# Tuning an antibody Fv against a Chlamydia anti-sigma factor antagonist

Target, the Chlamydia anti-sigma factor antagonist: MEWIAREYKNIFIVSLKGDMDAVTVPALEEFLTKSIAKGRVNVLLNMEKVFYMSSAGLRTLLSLAKLTQNHNGKLCICCLRDEVADIIRIAGLDKVITIRKAEQESFSDF

Starting Fv: VH: QVQLVQSGAEVKKPGASVKVSCKAFGYTFEDYFIHWVRQAPGQGLEWVGWIFIFLGITNYAQKFQGRVTMTRDTSISTAYMELSRLRSDDTAVYYCARNRVFSGYIDIWGQGTMVTVSS VL: DIQMTQSPSSVSASVGDRVTIACRASESIRKFLNWYQQRPGKAPQLLIYAASKLHSGVPSRFSGSGSGTDFTLTINSLQPEDFATYYCQQSYSSSYTFGGGTKLEIK

The site was largely helical. Target Leu58, Leu62, Ala65, Ile90, Ala91, Leu93 and Val96 offered a hydrophobic surface, alongside loop residue Gly92 and the polar or charged Arg59, Lys66, Gln69, Asp86, Arg89 and Lys95.

Antibody residues are marked heavy or light, and numbering runs sequentially along each chain. All structures and outcomes here were computed, and none was measured in an assay.

## 1. Heavy L55K + F102D

For heavy L55K + F102D, the model expected binding to fall. Heavy Leu55 had rested against target Ala65, Lys66 and Val96, and heavy Phe102 against target Leu58, Arg59, Ala91 and Leu93. The variant could not be placed reliably. Burying charges in these mostly greasy spots was probably costly, though the blame could not be divided.

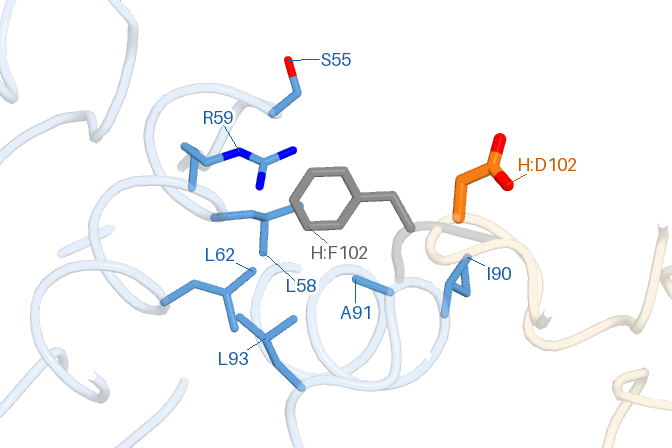
Heavy F102D laid onto the earlier pose near target Leu58, Arg59, Ala91 and Leu93, with the old side chain gray, the new one orange and target residues blue. In every panel, a dashed line is a polar contact in that particular model; the text counts only contacts that most of the models share.

## 2. Heavy F33N + F54Q + V101W

If I had to sum up the prediction for heavy F33N + F54Q + V101W in a word, it'd be worse. Heavy Phe33 had covered target Val96, while heavy Phe54 and Val101 both met target Leu62. No trustworthy pose emerged. Trading rings for amides may have removed hydrophobic cover, or tryptophan may have been too bulky.

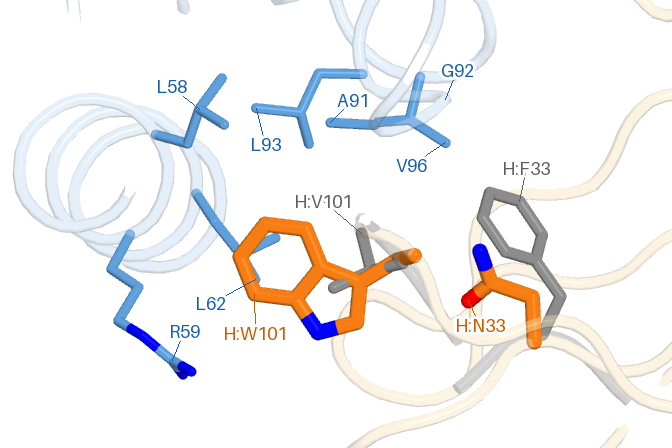
Heavy V101W and F33N with target Leu58, Leu62, Leu93 and Val96.

## 3. Heavy D31I + S103N

Benchmarked against the starting design, heavy D31I + S103N ranked lower for predicted binding. Heavy Asp31 had formed a salt bridge with target Arg59, and heavy Ser103 had only grazed target Ile90. Without a dependable structure for the variant, the cause stayed unclear.

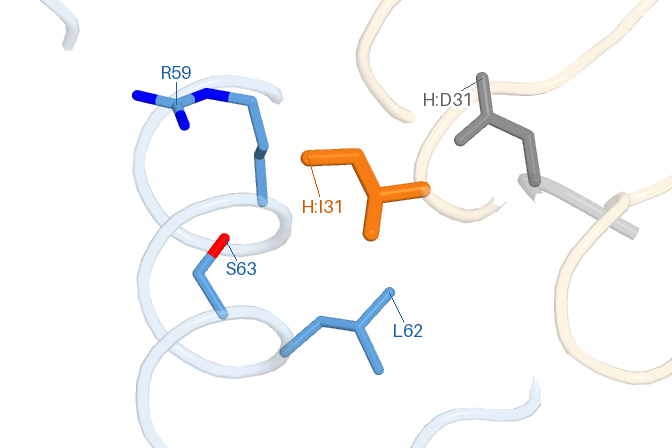
Heavy D31I with target Arg59, Leu62 and Ser63.

## 4. Heavy F52S + L55F

Heavy F52S + L55F left the modelled hold on the target about as it was. Heavy Phe52 had packed against target Leu62 and Val96, whereas serine merely brushed Val96. The larger heavy Phe55 kept leucine's neighbours and also reached target Leu62, so one ring may have made up for the other. The starting design stayed in place.

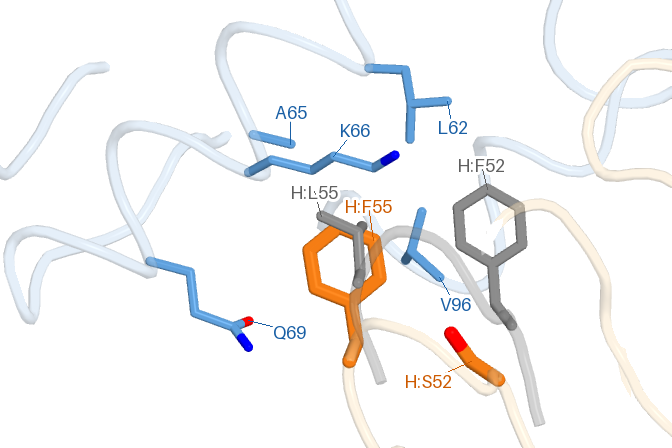
Heavy L55F and F52S with target Leu62, Ala65, Lys66, Gln69 and Val96.

## 5. Heavy V101F + G104Q

By prediction, heavy V101F + G104Q left the Fv binding far more tightly. Heavy Phe101 extended valine's contact with target Leu62 to Gly92 and Leu93. Where glycine had hardly reached target Ile90, heavy Gln104 hydrogen-bonded to target Lys95 and the backbone of Arg89 and Ile90.

An amide can both donate and accept hydrogen bonds, which suits such a spot, although this comparison could not separate the substitutions. Both were carried forward.

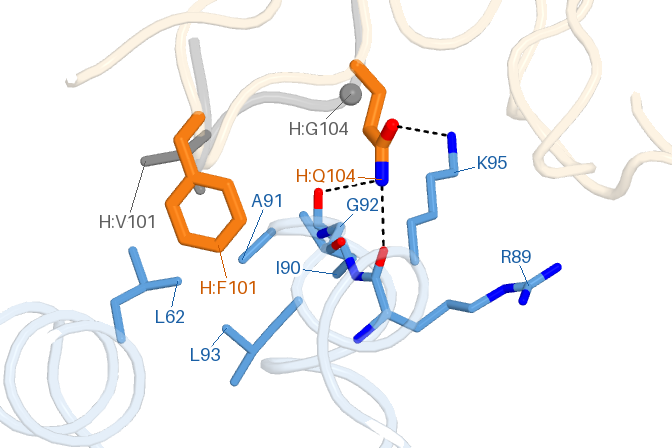
Heavy V101F and G104Q with target Leu62, Arg89, Ile90, Leu93 and Lys95.

## 6. Heavy F54E + S103F

For heavy F54E + S103F, the model expected binding to fall sharply. Heavy Glu54 still lay against target Leu62 and Lys66, with a salt bridge to Lys66 replacing a backbone hydrogen bond. Heavy position 103 had no stable contact before or after. Desolvating a carboxylate beside leucine may have cost more than the bridge returned, or the new ring may have disturbed CDR-H3.

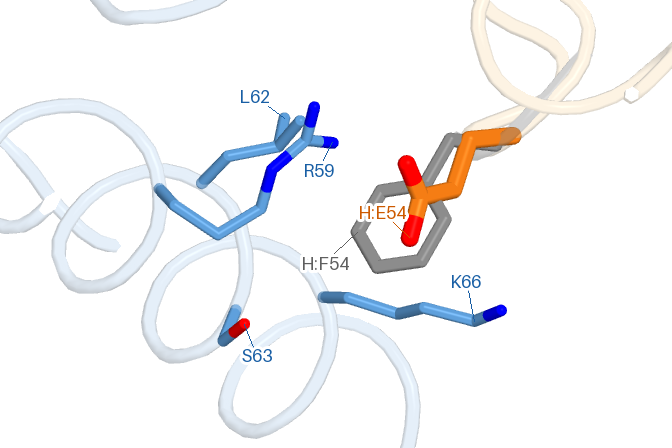
Heavy F54E with target Arg59, Leu62, Ser63 and Lys66.

## 7. Light Y92F

Against the best design so far, light Y92F ranked about equally for predicted binding. The ring still leaned on target Arg89, though a backbone hydrogen bond to it disappeared. The hydroxyl therefore seemed dispensable, but the substitution was not kept.

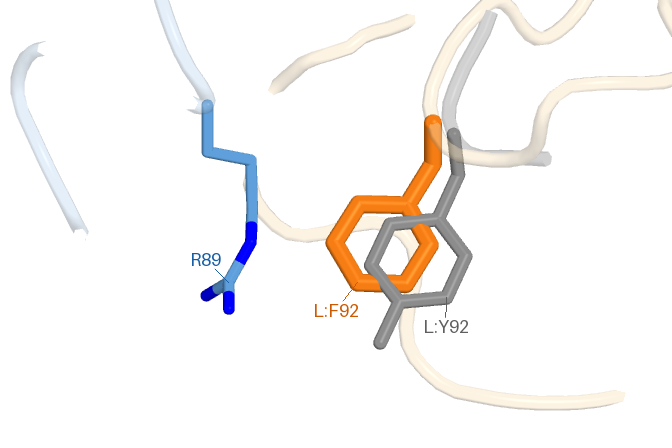
Light Y92F with target Arg89.

## 8. Heavy F52M

Heavy F52M left the computed grip essentially unchanged. Methionine covered target Leu62 and Val96 as phenylalanine had, suggesting that a flexible hydrophobic chain could do the ring's job. Heavy Phe52 stayed.

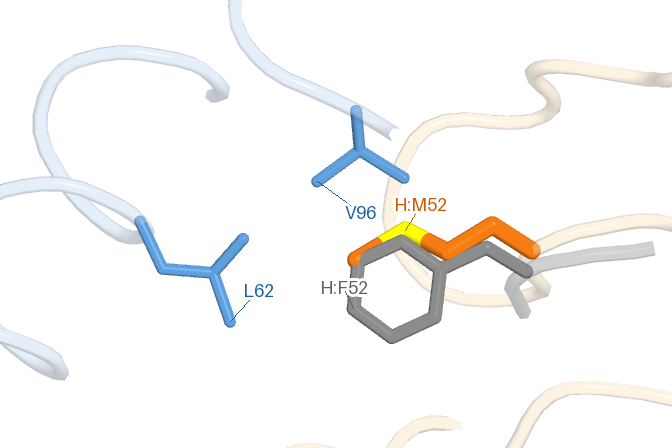
Heavy F52M with target Leu62 and Val96.

## 9. Heavy F54L + G56D

Heavy F54L + G56D was predicted to leave the Fv binding more tightly. Heavy Leu54 retained the packing with target Leu62 and the backbone hydrogen bond to Lys66, but no longer packed against that lysine. Heavy position 56 made no lasting contact as either residue. The contacts did not explain the gain, and both substitutions went forward.

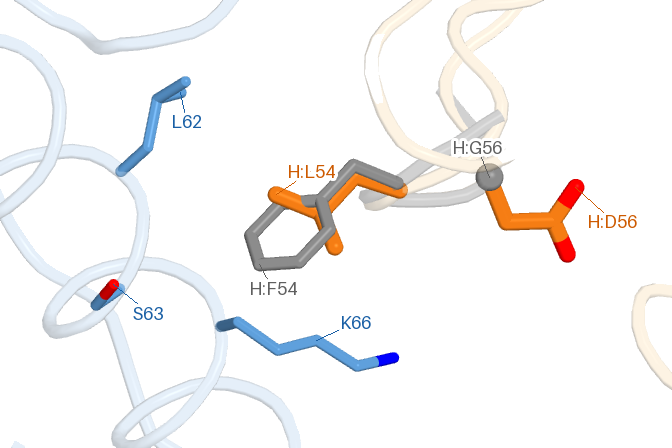
Heavy F54L and G56D with target Leu62, Ser63 and Lys66.

## 10. Heavy F102G

In a word, the forecast for heavy F102G was worse, and by a lot. Heavy Phe102 had pressed on target Leu58 and Arg59 and shared a backbone hydrogen bond with Ala91. Glycine only skimmed target Ile90, the pose shifted, and heavy Leu54 and Gln104 lost hydrogen bonds. The ring probably served as an anchor, and glycine's flexibility may also have loosened the loop.

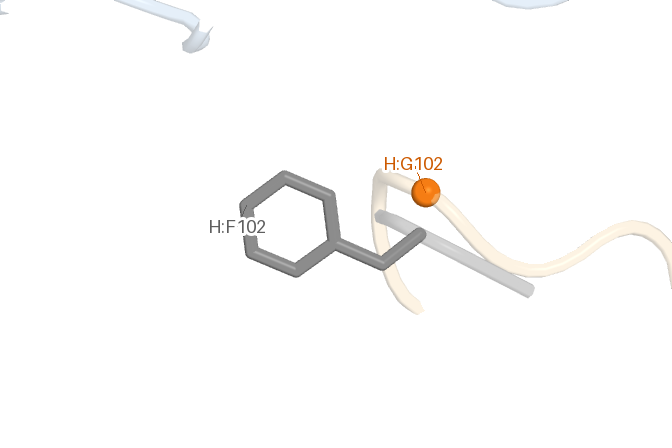
Heavy F102G, with the old binder laid onto the new pose and no target residue near enough to draw.

## 11. Heavy D31P

Compared with the best design so far, heavy D31P ranked higher for predicted binding. Proline gave up the salt bridge to target Arg59 and made no steady contact itself. Meanwhile, heavy Phe101 moved from target Leu62 to Arg59, heavy Phe102 picked up target Leu62, and heavy Gln104 met target Gly92. Proline may have helped indirectly by stiffening CDR-H1, and it was kept.

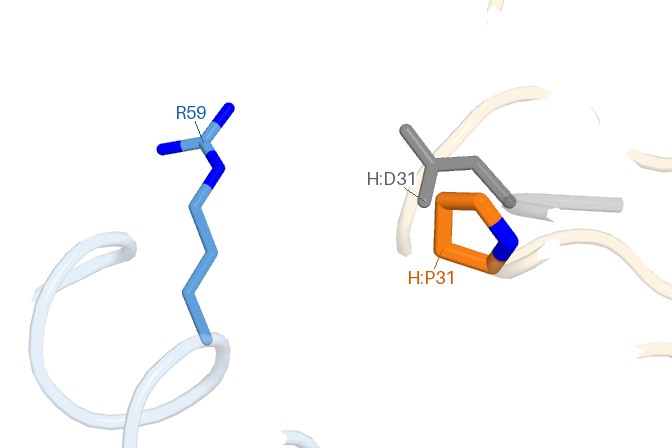
Heavy D31P with target Arg59.

## 12. Heavy F33Y + light H55Y

Heavy F33Y + light H55Y left the modelled hold looser. Heavy Tyr33 stayed on target Val96, but exchanged packing with Lys95 for a hydrogen bond to the Gly92 backbone. Light position 55 had no persistent contact either way. Heavy Phe102 lost target Leu62 and Ala91, which might explain the drop, though neither substitution could be singled out.

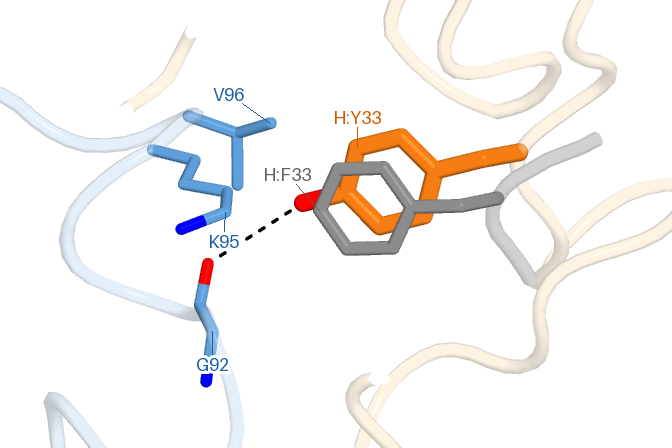
Heavy F33Y with target Gly92, Lys95 and Val96.

## 13. Heavy I57K + light Y92F

According to the model, heavy I57K + light Y92F left the Fv binding about as tightly. Heavy Lys57 touched target Val96 as isoleucine had, presumably through its aliphatic stem. Light Phe92 kept both the packing and the backbone hydrogen bond with target Arg89. Neither was adopted.

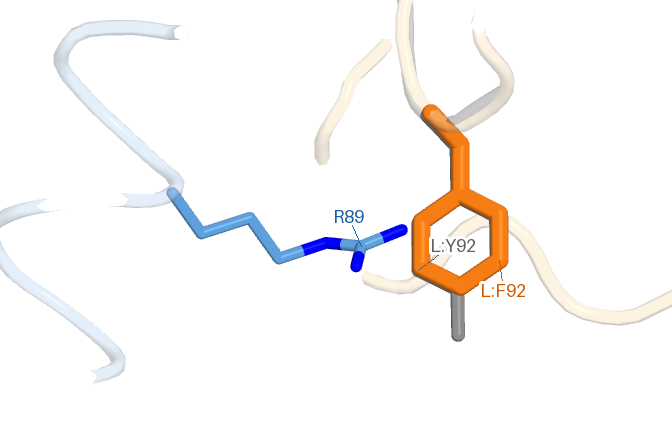
Light Y92F beside target Arg89.

## 14. Heavy L55S + light Y92E

For heavy L55S + light Y92E, the model expected a steep fall in binding and found no convincing pose. Heavy Leu55 had covered target Ala65, Lys66 and Val96, and light Tyr92 had lain against target Arg89. Both substitutions removed packing surface, and any attraction between glutamate and arginine apparently failed to compensate.

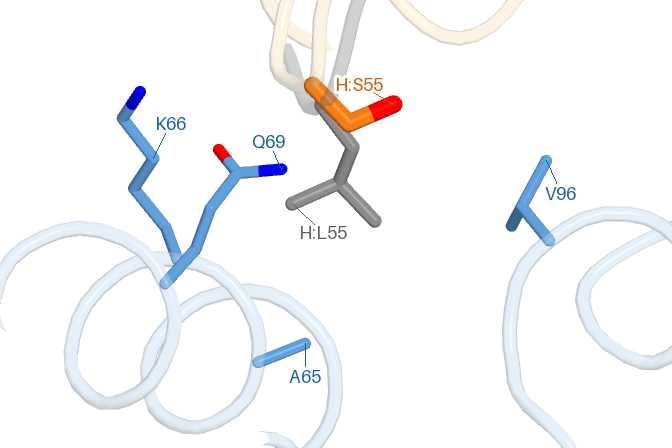
Heavy L55S laid onto the earlier pose, with target Ala65, Lys66, Gln69 and Val96.

## 15. Heavy I57K + F101V

My one-word summary of the prediction for heavy I57K + F101V would be neutral. Heavy Lys57 again met target Val96. Heavy Val101 sat on target Leu62, whereas phenylalanine had been on Arg59, and heavy Gln104 regained its bond to the target Arg89 backbone. Neither substitution was retained here, but the tolerated reversal hinted that glutamine had mattered more in candidate 5.

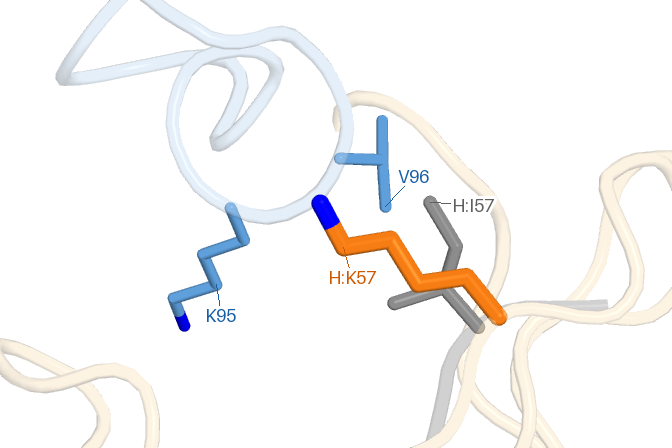
Heavy I57K with target Lys95 and Val96.

## 16. Heavy F33Y + F101V + S103T

Benchmarked against the best design so far, heavy F33Y + F101V + S103T ranked higher for computed binding. Heavy Tyr33 kept target Val96 but let go of Lys95, heavy Val101 returned to target Leu62, and heavy Thr103, like serine, made only glancing contact. Heavy Gln104 recovered its bond to the target Arg89 backbone.

The first two substitutions had appeared in other combinations without a gain, so threonine may have shaped the loop, or the three may have cooperated. All were carried forward.

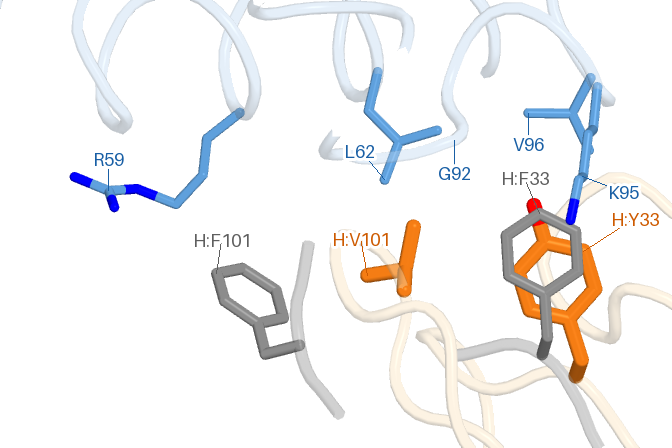
Heavy F33Y and F101V with target Arg59, Leu62, Gly92, Lys95 and Val96.

## 17. Light Y96T

Light Y96T left the predicted hold much as it was. By then light Tyr96 only brushed target Lys95, so little seemed lost when the shorter threonine fell out of reach. Tyrosine stayed.

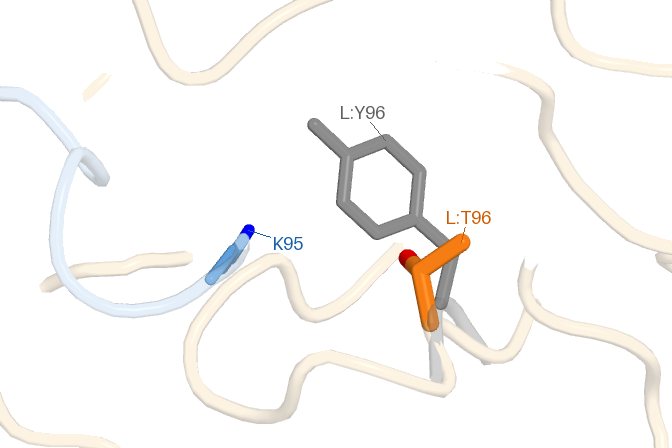
Light Y96T with target Lys95.

## 18. Heavy W50Q + heavy I57D + light F32L

In the model, heavy W50Q + heavy I57D + light F32L left the Fv binding far less tightly, with no reliable pose. Heavy Trp50 had covered target Lys95 and Val96, heavy Ile57 had met that same valine, and light Phe32 had rested on target Arg89 and Ile90. Losing aromatic surface while putting an acid near valine was a plausible cause, though no substitution was tested alone.

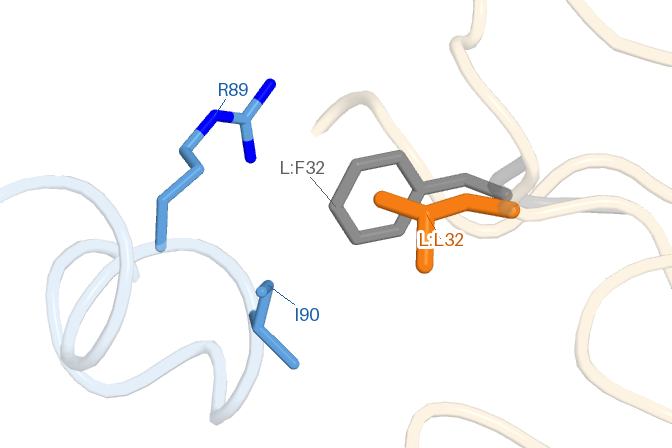
Light F32L laid onto the earlier pose, with target Arg89 and Ile90.

## The resulting design and what the predictions favored

Candidate 16 was the overall best, with far better predicted binding than the start. It carried heavy D31P + F33Y + F54L + G56D + S103T + G104Q and an unchanged light chain.

Final Fv: VH: QVQLVQSGAEVKKPGASVKVSCKAFGYTFEPYYIHWVRQAPGQGLEWVGWIFILLDITNYAQKFQGRVTMTRDTSISTAYMELSRLRSDDTAVYYCARNRVFTQYIDIWGQGTMVTVSS VL: DIQMTQSPSSVSASVGDRVTIACRASESIRKFLNWYQQRPGKAPQLLIYAASKLHSGVPSRFSGSGSGTDFTLTINSLQPEDFATYYCQQSYSSSYTFGGGTKLEIK

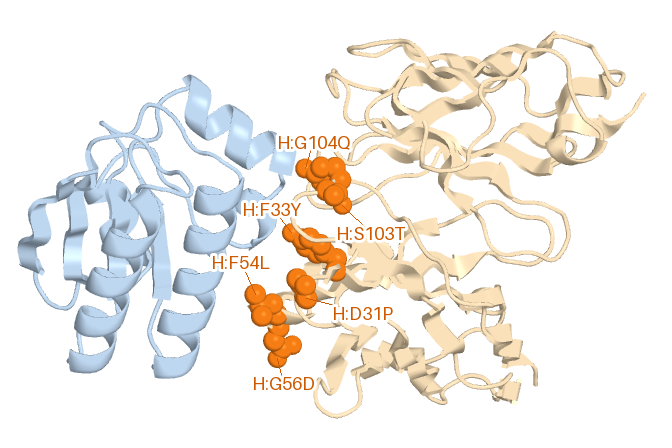
The whole final complex, with the target pale blue, the binder pale orange and side chains that differ from the start as orange spheres.

The predictions favored hydrophobic cover over target Leu58, Leu62, Leu93 and Val96. Heavy Phe102 was the clearest anchor, supported by aromatics at heavy 33 and 50 and nonpolar side chains at heavy 52, 54, 55 and 101. Rings were not always needed, since methionine served at heavy 52, leucine at 54 and valine at 101.

At the polar edge, the favored designs had heavy Gln104 bonding to target Lys95 and the Arg89 backbone, with rings at light 32 and 92 against that arginine. Heavy 31 did better as proline than as a salt-bridging aspartate, while heavy 57 tolerated lysine and light 96 threonine.

The predictions argued most directly against stripping the side chain from heavy 102. They also disfavored acids or other polar residues at heavy 54, 55 and 102, even with a target lysine or arginine nearby, though that evidence came only from combined substitutions.